The starting design was a nanobody of 113 residues, posed with all three CDR loops and part of its framework against one face of its target. That target was the UPF0102 protein SAMN05421779_104404 from Rhodospirillales, possibly shown here as a single domain. Residues are numbered straight along each chain, so nanobody positions do not follow an antibody numbering scheme.

Target sequence: MIETPPTADSKGRRAENVAALTLRFLGWQIEARRFTSGRGSGAGEVDLVARKGPVLAFIEVKARPTTTEALEAVTADQRQRIARAAEGWIAKHPSDAQAQIRFDVIAVPASGRPLHLADAWRPEPEDSAKPRERWRGFAQNT

Starting design: QVQLQESGGGLVQAGGSLRLSCAASGNLSAFLIVGWYRQAPGKEREFVAAITRSGTAVYADSVKGRFTISRDNAKNTVYLQMNSLKPEDTAVYYCASGSLYYWGQGTQVTVSS

A model of the two together, with the target as the first chain:
Amino acid sequence: MIETPPTADSKGRRAENVAALTLRFLGWQIEARRFTSGRGSGAGEVDLVARKGPVLAFIEVKARPTTTEALEAVTADQRQRIARAAEGWIAKHPSDAQAQIRFDVIAVPASGRPLHLADAWRPEPEDSAKPRERWRGFAQNT
Amino acid sequence: QVQLQESGGGLVQAGGSLRLSCAASGNLSAFLIVGWYRQAPGKEREFVAAITRSGTAVYADSVKGRFTISRDNAKNTVYLQMNSLKPEDTAVYYCASGSLYYWGQGTQVTVSS
């Protein structure tokens, strides 16, 4: 049997493995990998679901050299699928509705260490003209 | 310009009912998850209920079967119907986004015995 060359999917799995190891080293608990919910055009999917303290992060991993490039690679369609995955997660794990839900991106360059862009995007429209207010409590811990 | 504002709190006798409202100033469909939390004096905030954009509802065990969360997209509002109220339900009730970045001001619910 002749070996086939690496595919784009195998490169993505390699990047995901590197990201997961990096997160564990930094104290994150990986709750799930390649989590999916629903079916067809309504399906949700996300590379990693991870927890650290009060934060529950839905994390997309991109094999890109910078966080800017990785964020740009997360398309609007992909953001919708990740949001649906978060909805599906809460339906299965109701106690997690009280966590601080966050959407992150990890860039995994060909060489060098992964770069974690925390709070990379939000599904709600931003209003830069108004002061931000945060819930005090769990979200203030470092 | 995203704001959440609670209303509908008040004083009610044990066994009674109350309906809380959470009005979104922007488009409610921009909120992936809207939840209700409550805080009694001297206690930590606790989760009460949440509803997703697709309509999936989740509840804390302490309120399951008594409280119902719903959303009305036409009115841009999330509701919490509270039935069979008990004195231990007395708290300030907050409406918040799932990121906990957007919070309302809170509405007082007092259940007398």

CDR1 and CDR2 lay along a target helix. L32 of the binder nestled among the target's A83, E87, F103 and P123, while R53 formed a salt bridge with E87 and S54 a hydrogen bond with it. Further along, the binder's V58 and F47 covered A97, with V58 also touching P94. CDR3 ran beside a target strand, where G98 paired backbone to backbone with I101. Its tip reached a charged loop: Y101 lay over the arginines R122, R132 and R134, and Y102 rested on E124. The site therefore offered small greasy patches, acidic spots and a cluster of positive charge.

Nothing described here was tested at the bench: the structures and the effects on binding are all model predictions, and whether any of these designs really binds is unknown.

The first variant carried the mutation T52A, in CDR2. It was predicted to weaken binding, so the parent sequence was kept. T52 had only a light contact with the target's E87, and the model could not place A52 reliably. Alanine is smaller and lacks the hydroxyl, so the loss may reflect a missing polar group near an acidic residue.

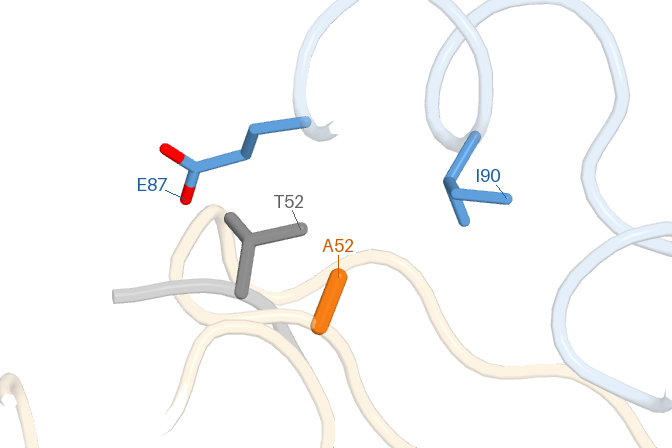
Close-up of T52A, with the old side chain in gray, the new one in orange and the target's E87 and I90 in blue. Only one of the repeated predictions is pictured each time, with dashes for its possible hydrogen bonds; the text follows the consensus of the predictions, so the two can differ.

Next came S54Y, also in CDR2. This variant ranked lower than the parent sequence, which again stayed in place. The side chain of S54 had hydrogen-bonded to the target's E87; no dependable position was predicted for Y54. Tyrosine also has a hydroxyl, so polarity alone is a poor explanation. More likely, its bulk did not suit a spot filled by a small serine.

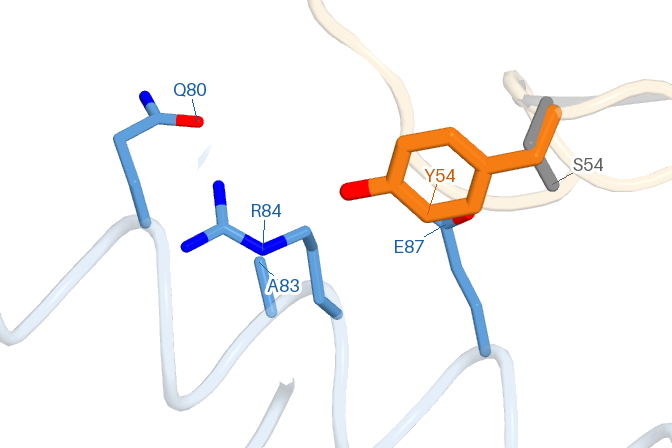
Close-up of S54Y, laid onto the earlier design's pose, with the target's Q80, A83, R84 and E87.

The following variant tested V58L, near the end of the CDR2 region. A predicted loss of binding followed, and V58 was retained. V58 had rested against P94 and A97 of the target, whereas the placement of L58 was too uncertain to interpret. Both side chains are greasy, so the inference is one of size: leucine may have been too large for this shallow contact.

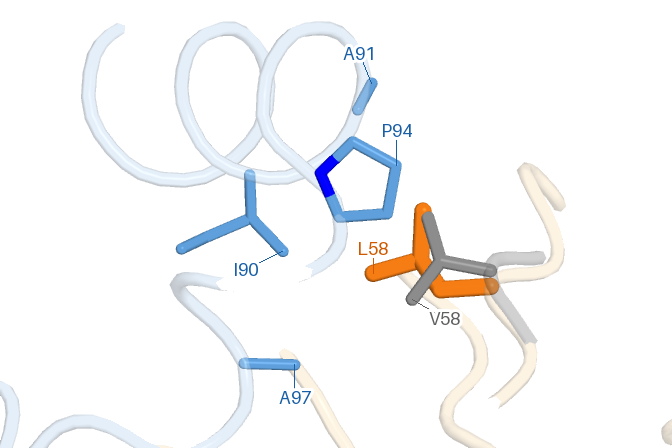
Close-up of V58L, with the target's I90, A91, P94 and A97.

In CDR3, the next mutation was Y101N. Binding was predicted to weaken, and the parent sequence did not change. Y101 had spread over three target arginines, R122, R132 and R134, while the model left the position of N101 unsettled. Asparagine is polar but small and has no aromatic ring, so it probably could not cover the arginine side chains as tyrosine had.

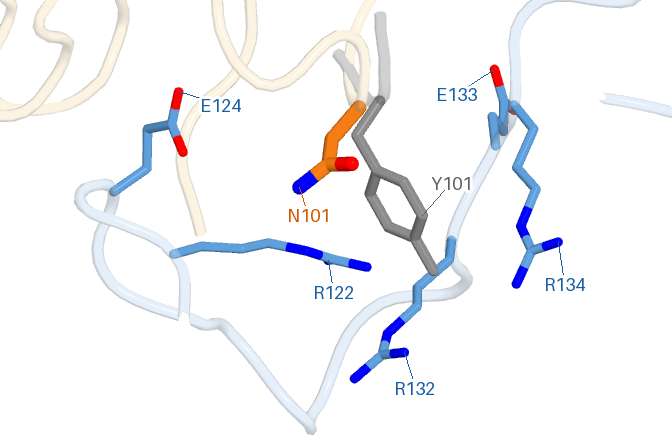
Close-up of Y101N, laid onto the earlier design's pose, with the target's R122, E124, R132, E133 and R134.

Two CDR2 mutations were then made together, S54F and V58T. The double variant ranked lower, so neither was carried forward. It put at risk S54's hydrogen bond to the target's E87 and V58's contact with P94 and A97, and neither new side chain was placed with confidence. Phenylalanine is bulky and cannot hydrogen-bond through its side chain, while threonine is more polar than valine. Either change could have hurt, and the pair does not separate them.

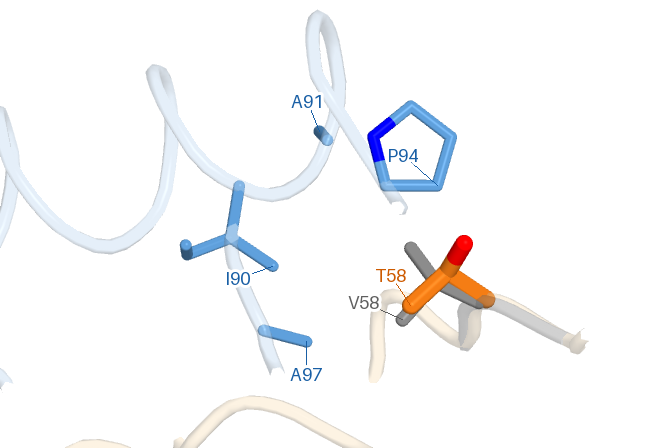
Close-up of the V58T half of the double variant, laid onto the earlier design's pose, with the target's I90, A91, P94 and A97.

The next variant carried V34I, at the end of CDR1. It was predicted to strengthen binding by a large margin and became the parent sequence. Neither V34 nor I34 had a steady contact with the target. Elsewhere, the binder's T52 gained contact with the target's I90, and Y101 lost its contact with R134. These small shifts do not explain so large a gain; an indirect effect through the nanobody's own packing is possible, but the contacts cannot show it.

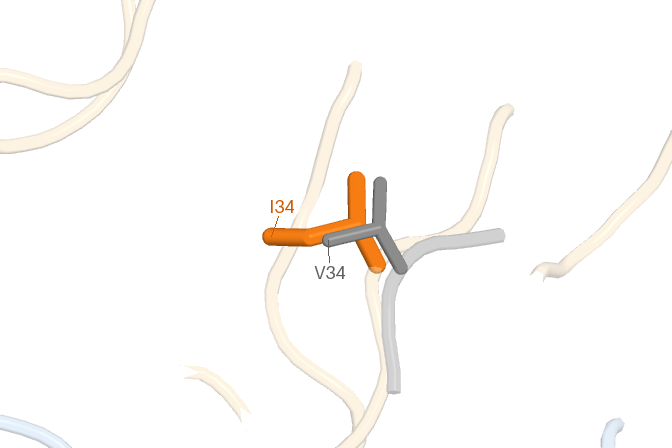
Close-up of V34I, where no target residue lies close enough to be drawn.

With I34 in place, R53L was tried in CDR2. It brought a large predicted loss, and R53 stayed. In the parent sequence R53 lay against the target's E87 and formed a salt bridge with it; L53 had no reliable modelled position. Leucine carries no charge, so the likeliest cost was an unanswered acidic residue on the helix.

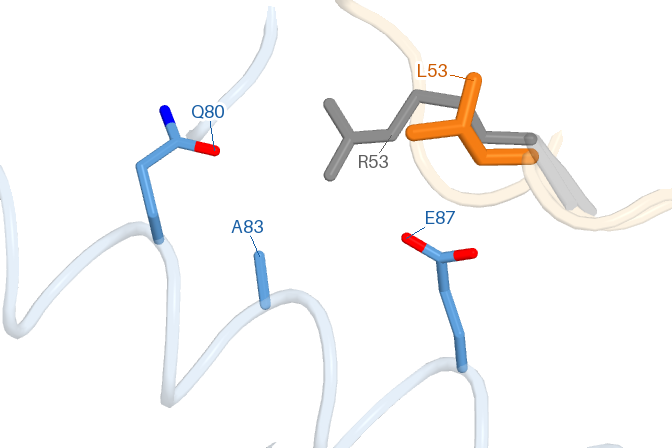
Close-up of R53L, laid onto the earlier design's pose, with the target's Q80, A83 and E87.

The next variant returned to CDR3 with Y101R. It ranked far lower than the parent sequence and was dropped. Y101 had been in contact with the target's R122, but the model was unsure where R101 would go. Arginine exchanged an uncharged aromatic ring for a positive charge in an area already rich in arginine, and repulsion between like charges was a probable cost.

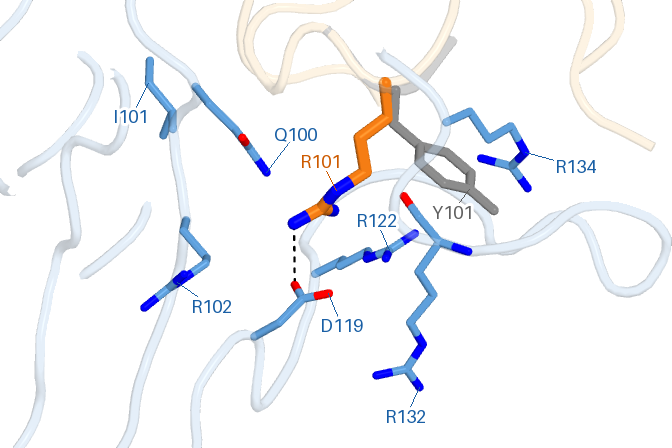
Close-up of Y101R, with the target's Q100, I101, R102, D119, R122, R132 and R134.

I33W followed, in CDR1. Binding was predicted to weaken greatly, so I33 was kept. This isoleucine had sat against two greasy target residues, I90 and I101, and W33 could not be positioned convincingly in its place. Tryptophan is also largely nonpolar but much bigger, which suggests that the space between loop and target was too small for it.

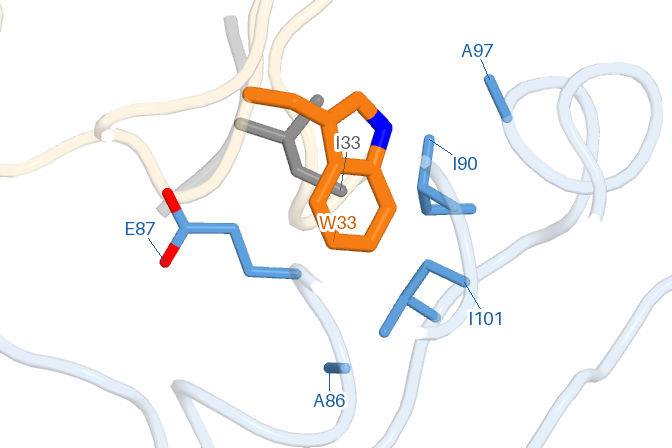
Close-up of I33W, with the target's A86, E87, I90, A97 and I101.

At the tip of CDR3, the mutation was Y102I. This variant showed a large predicted loss, and the parent sequence stood. Y102 had done two jobs: its ring lay against the target's E124, and its side chain hydrogen-bonded to the backbone of P125. No firm placement emerged for I102. Isoleucine has neither an aromatic ring nor a hydroxyl, so it could not replace that hydrogen bond.

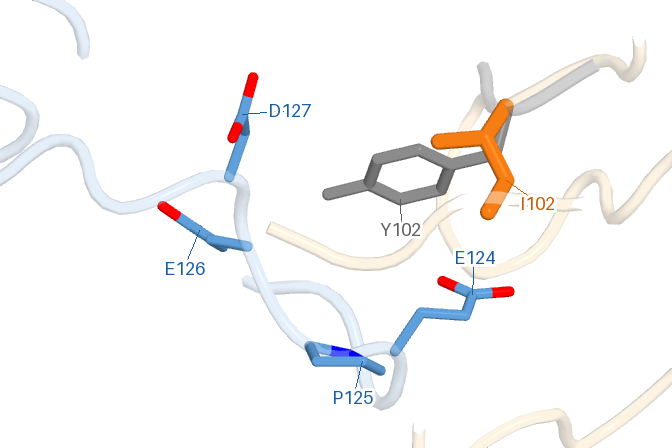
Close-up of Y102I, laid onto the earlier design's pose, with the target's E124, P125, E126 and D127.

Position 101 was then changed to leucine, as Y101L. It too was predicted to weaken binding by a wide margin, leaving Y101 in the parent sequence. Tyrosine's contact with the target's R122 was not reliably replaced, since the pose of L101 remained doubtful. Leucine adds no charge, but it is smaller and lacks the ring, so lost aromatic cover over arginine is a reasonable inference.

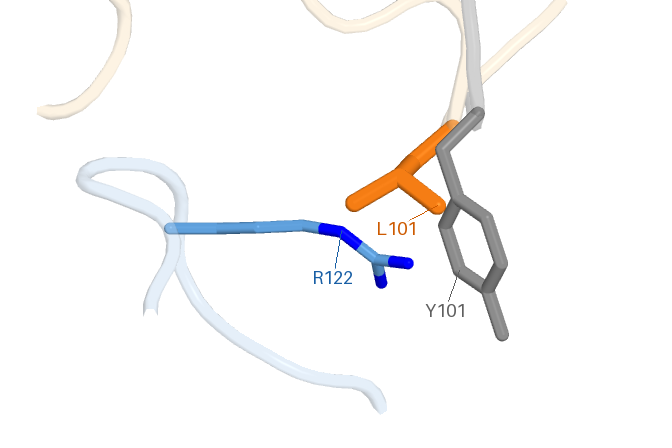
Close-up of Y101L, laid onto the earlier design's pose, with the target's R122.

A CDR1 variant, A30V, came next. It ranked far lower, and the parent sequence was unchanged. A30 had touched the target's P125, while V30 was modelled without a trustworthy position. Valine is only a little larger and equally nonpolar, so the contacts offer no clear reason for such a large predicted loss.

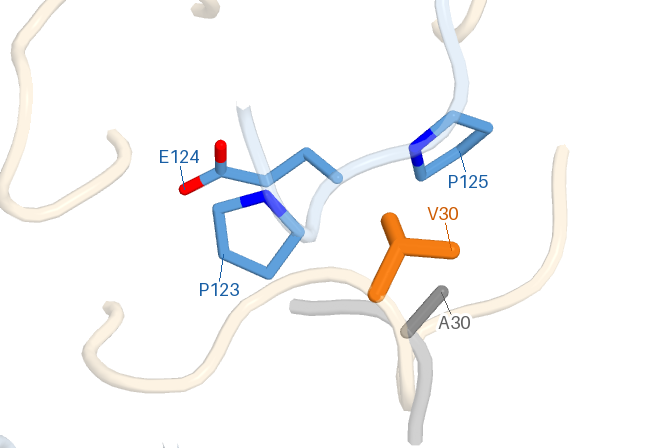
Close-up of A30V, laid onto the earlier design's pose, with the target's P123, E124 and P125.

The next mutation, L100Q, lay in the middle of CDR3. It was predicted to strengthen binding and was taken into the parent sequence. L100 had rested on the target's own Q100. The new glutamine kept that contact, and its side chain also hydrogen-bonded to the backbone of the target's Q98 and A99. A polar side chain probably suited this exposed stretch of backbone better than a greasy one.

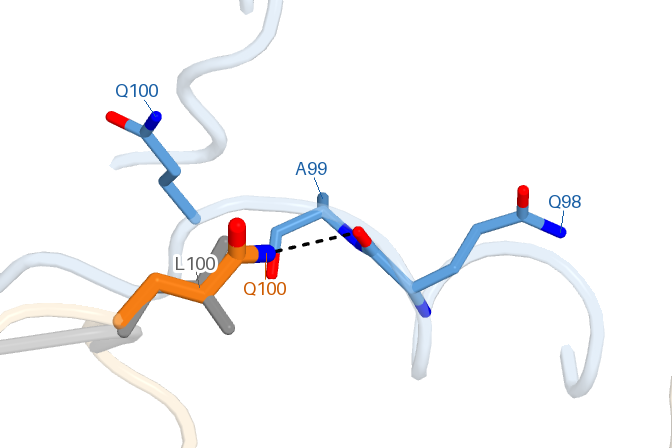
Close-up of L100Q, with the target's Q98, A99 and Q100.

Two CDR3 mutations, S99T and Y102N, were then combined. The double variant was predicted to bind far more weakly, so both were left out. T99 settled against the target's I101, where S99 had made only slight contact. Y102, however, had hydrogen-bonded to R122 and covered E124, and N102 kept no steady contact. The whole pose also shifted: the binder's Q100 lost its hydrogen bonds to Q98 and A99, and V58 lost A97, while Y37, T52 and R53 picked up new contacts. The lost tyrosine is a plausible cause, but the mutations were not tested apart.

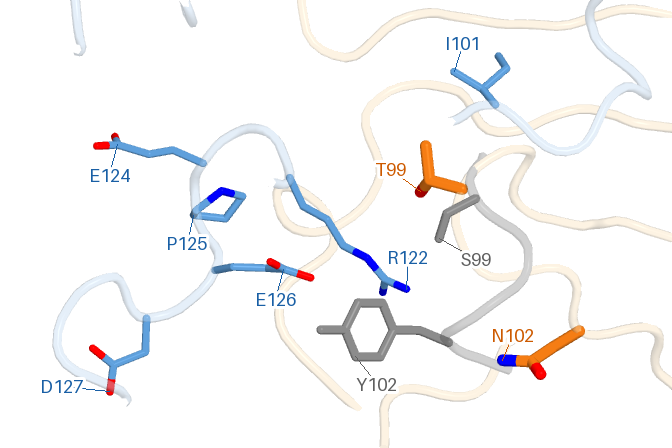
Close-up of S99T and Y102N, with the target's I101, R122, E124, P125, E126 and D127.

With Q100 now in the binder, position 30 was revisited as A30L. Predicted binding was essentially unchanged, and the parent sequence kept its alanine. A30 had lightly touched the target's P123, E124 and P125; L30 made a firmer contact with P125. That extra greasy contact apparently brought no net benefit.

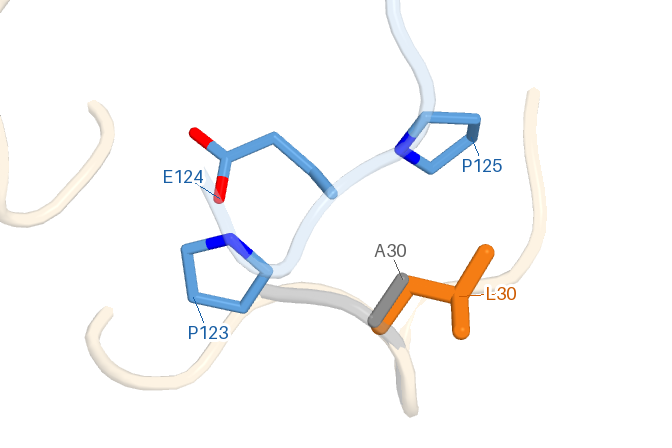
Close-up of A30L, with the target's P123, E124 and P125.

A30T was tried at the same place. It ranked about level with the parent sequence, which was again retained. T30 also rested more firmly on the target's P125, yet it formed no steady hydrogen bond there. In this setting, neither added size nor a hydroxyl seemed to matter much.

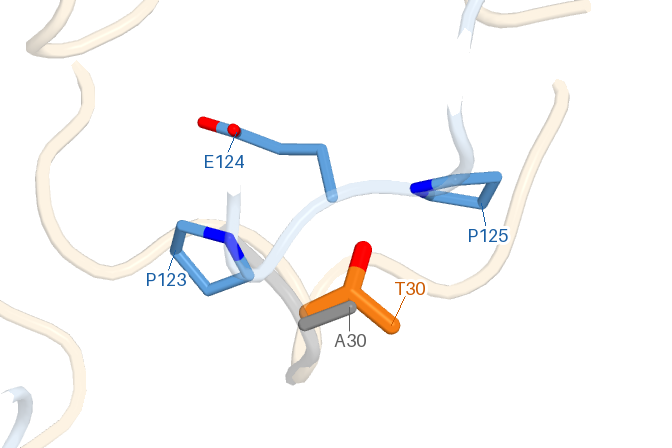
Close-up of A30T, with the target's P123, E124 and P125.

The next variant paired S97R with Y102W, both in the CDR3 region. A large predicted loss followed, and neither mutation was kept. S97 had only brushed the target's E124, whereas Y102 had covered E124 and hydrogen-bonded to R122. Neither replacement was placed dependably. Tryptophan keeps an aromatic surface but lacks tyrosine's hydroxyl, which may have mattered; the share due to S97R is unknown.

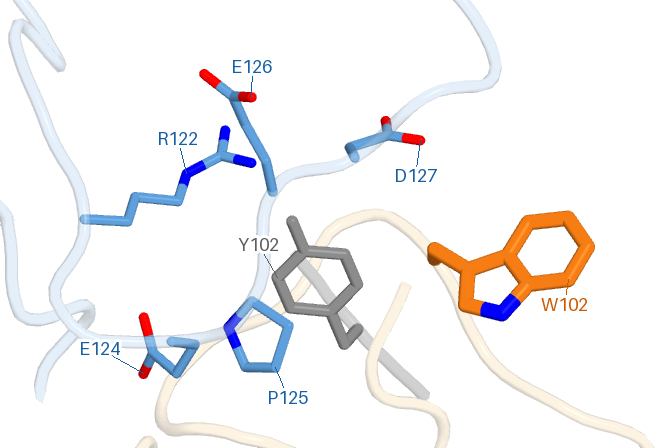
Close-up of the Y102W half of the double variant, laid onto the earlier design's pose, with the target's R122, E124, P125, E126 and D127.

The last variant combined T56I in CDR2 with Y101R in CDR3. It was predicted to strengthen binding and became the new parent sequence. I56 lay against the target's E87 and A91, where T56 had only grazed A91. R101 kept contact with R122, though its charge sat close to both R122 and R132. Around them, T52 gained a hydrogen bond to E87 and L32 paired with the backbone of P123, while R53 lost its salt bridge with E87. The greasy contact of I56 may have helped, but T56I was never tested alone, so the gain belongs to the pair.

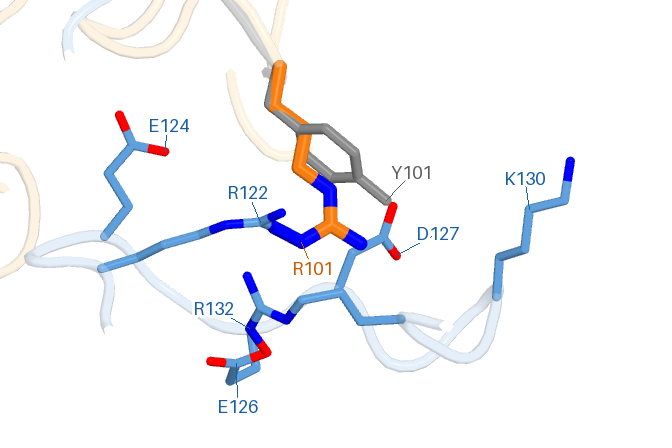
Close-up of the Y101R half of the double variant, with the target's R122, E124, E126, D127, K130 and R132.

This last variant was the best overall. It carried V34I, T56I, L100Q and Y101R, ranked far higher than the starting design, and had a confidently modelled interface.

Final design: QVQLQESGGGLVQAGGSLRLSCAASGNLSAFLIIGWYRQAPGKEREFVAAITRSGIAVYADSVKGRFTISRDNAKNTVYLQMNSLKPEDTAVYYCASGSQRYWGQGTQVTVSS

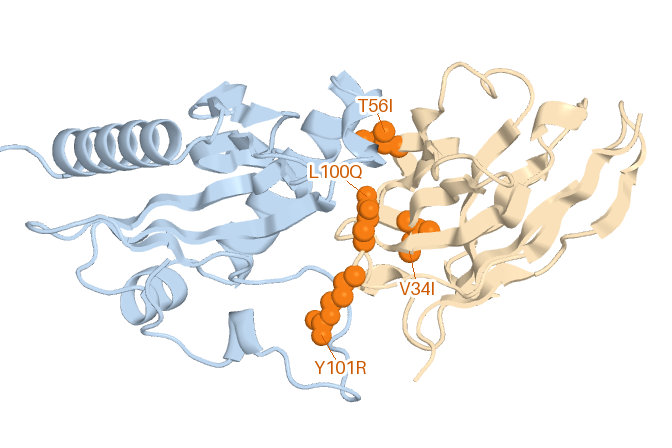
The whole final complex, with the target in pale blue, the binder in pale orange and the side chains that differ from the start as orange spheres.

The predictions favor a binder that fits closely along the target's helix and meets its charged loop with hydrogen bonds. In CDR2, position 54 is best kept as a small polar serine beside E87, since both aromatic replacements ranked lower, one of them alongside a second mutation. Position 58 favors valine: leucine lost ground, as did threonine when paired with S54F. Threonine at 52 is worth keeping. R53 mattered in an earlier parent sequence, though the final pose did without its salt bridge. Isoleucine at 56 is promising but untested alone.

In CDR1, isoleucine suits position 33 against I101, and tryptophan there is best avoided. Isoleucine at 34 is strongly favored, for reasons the contacts do not reveal. Position 30 is harder to read: valine ranked far lower in one parent sequence, while leucine and threonine were neutral in a later one.

In CDR3, glutamine at 100 is favored for its hydrogen bonds to the backbone of Q98 and A99. Tyrosine at 102 is the safest choice, joining an aromatic surface to a hydroxyl near E124, P125 and D127; every variant that replaced it ranked far lower, though two of those carried another mutation. Position 101 depends on its surroundings. Tyrosine outranked asparagine, leucine and arginine in earlier parent sequences, yet arginine was part of the final gain, so positive charge near R122 and R132 calls for caution rather than a ban.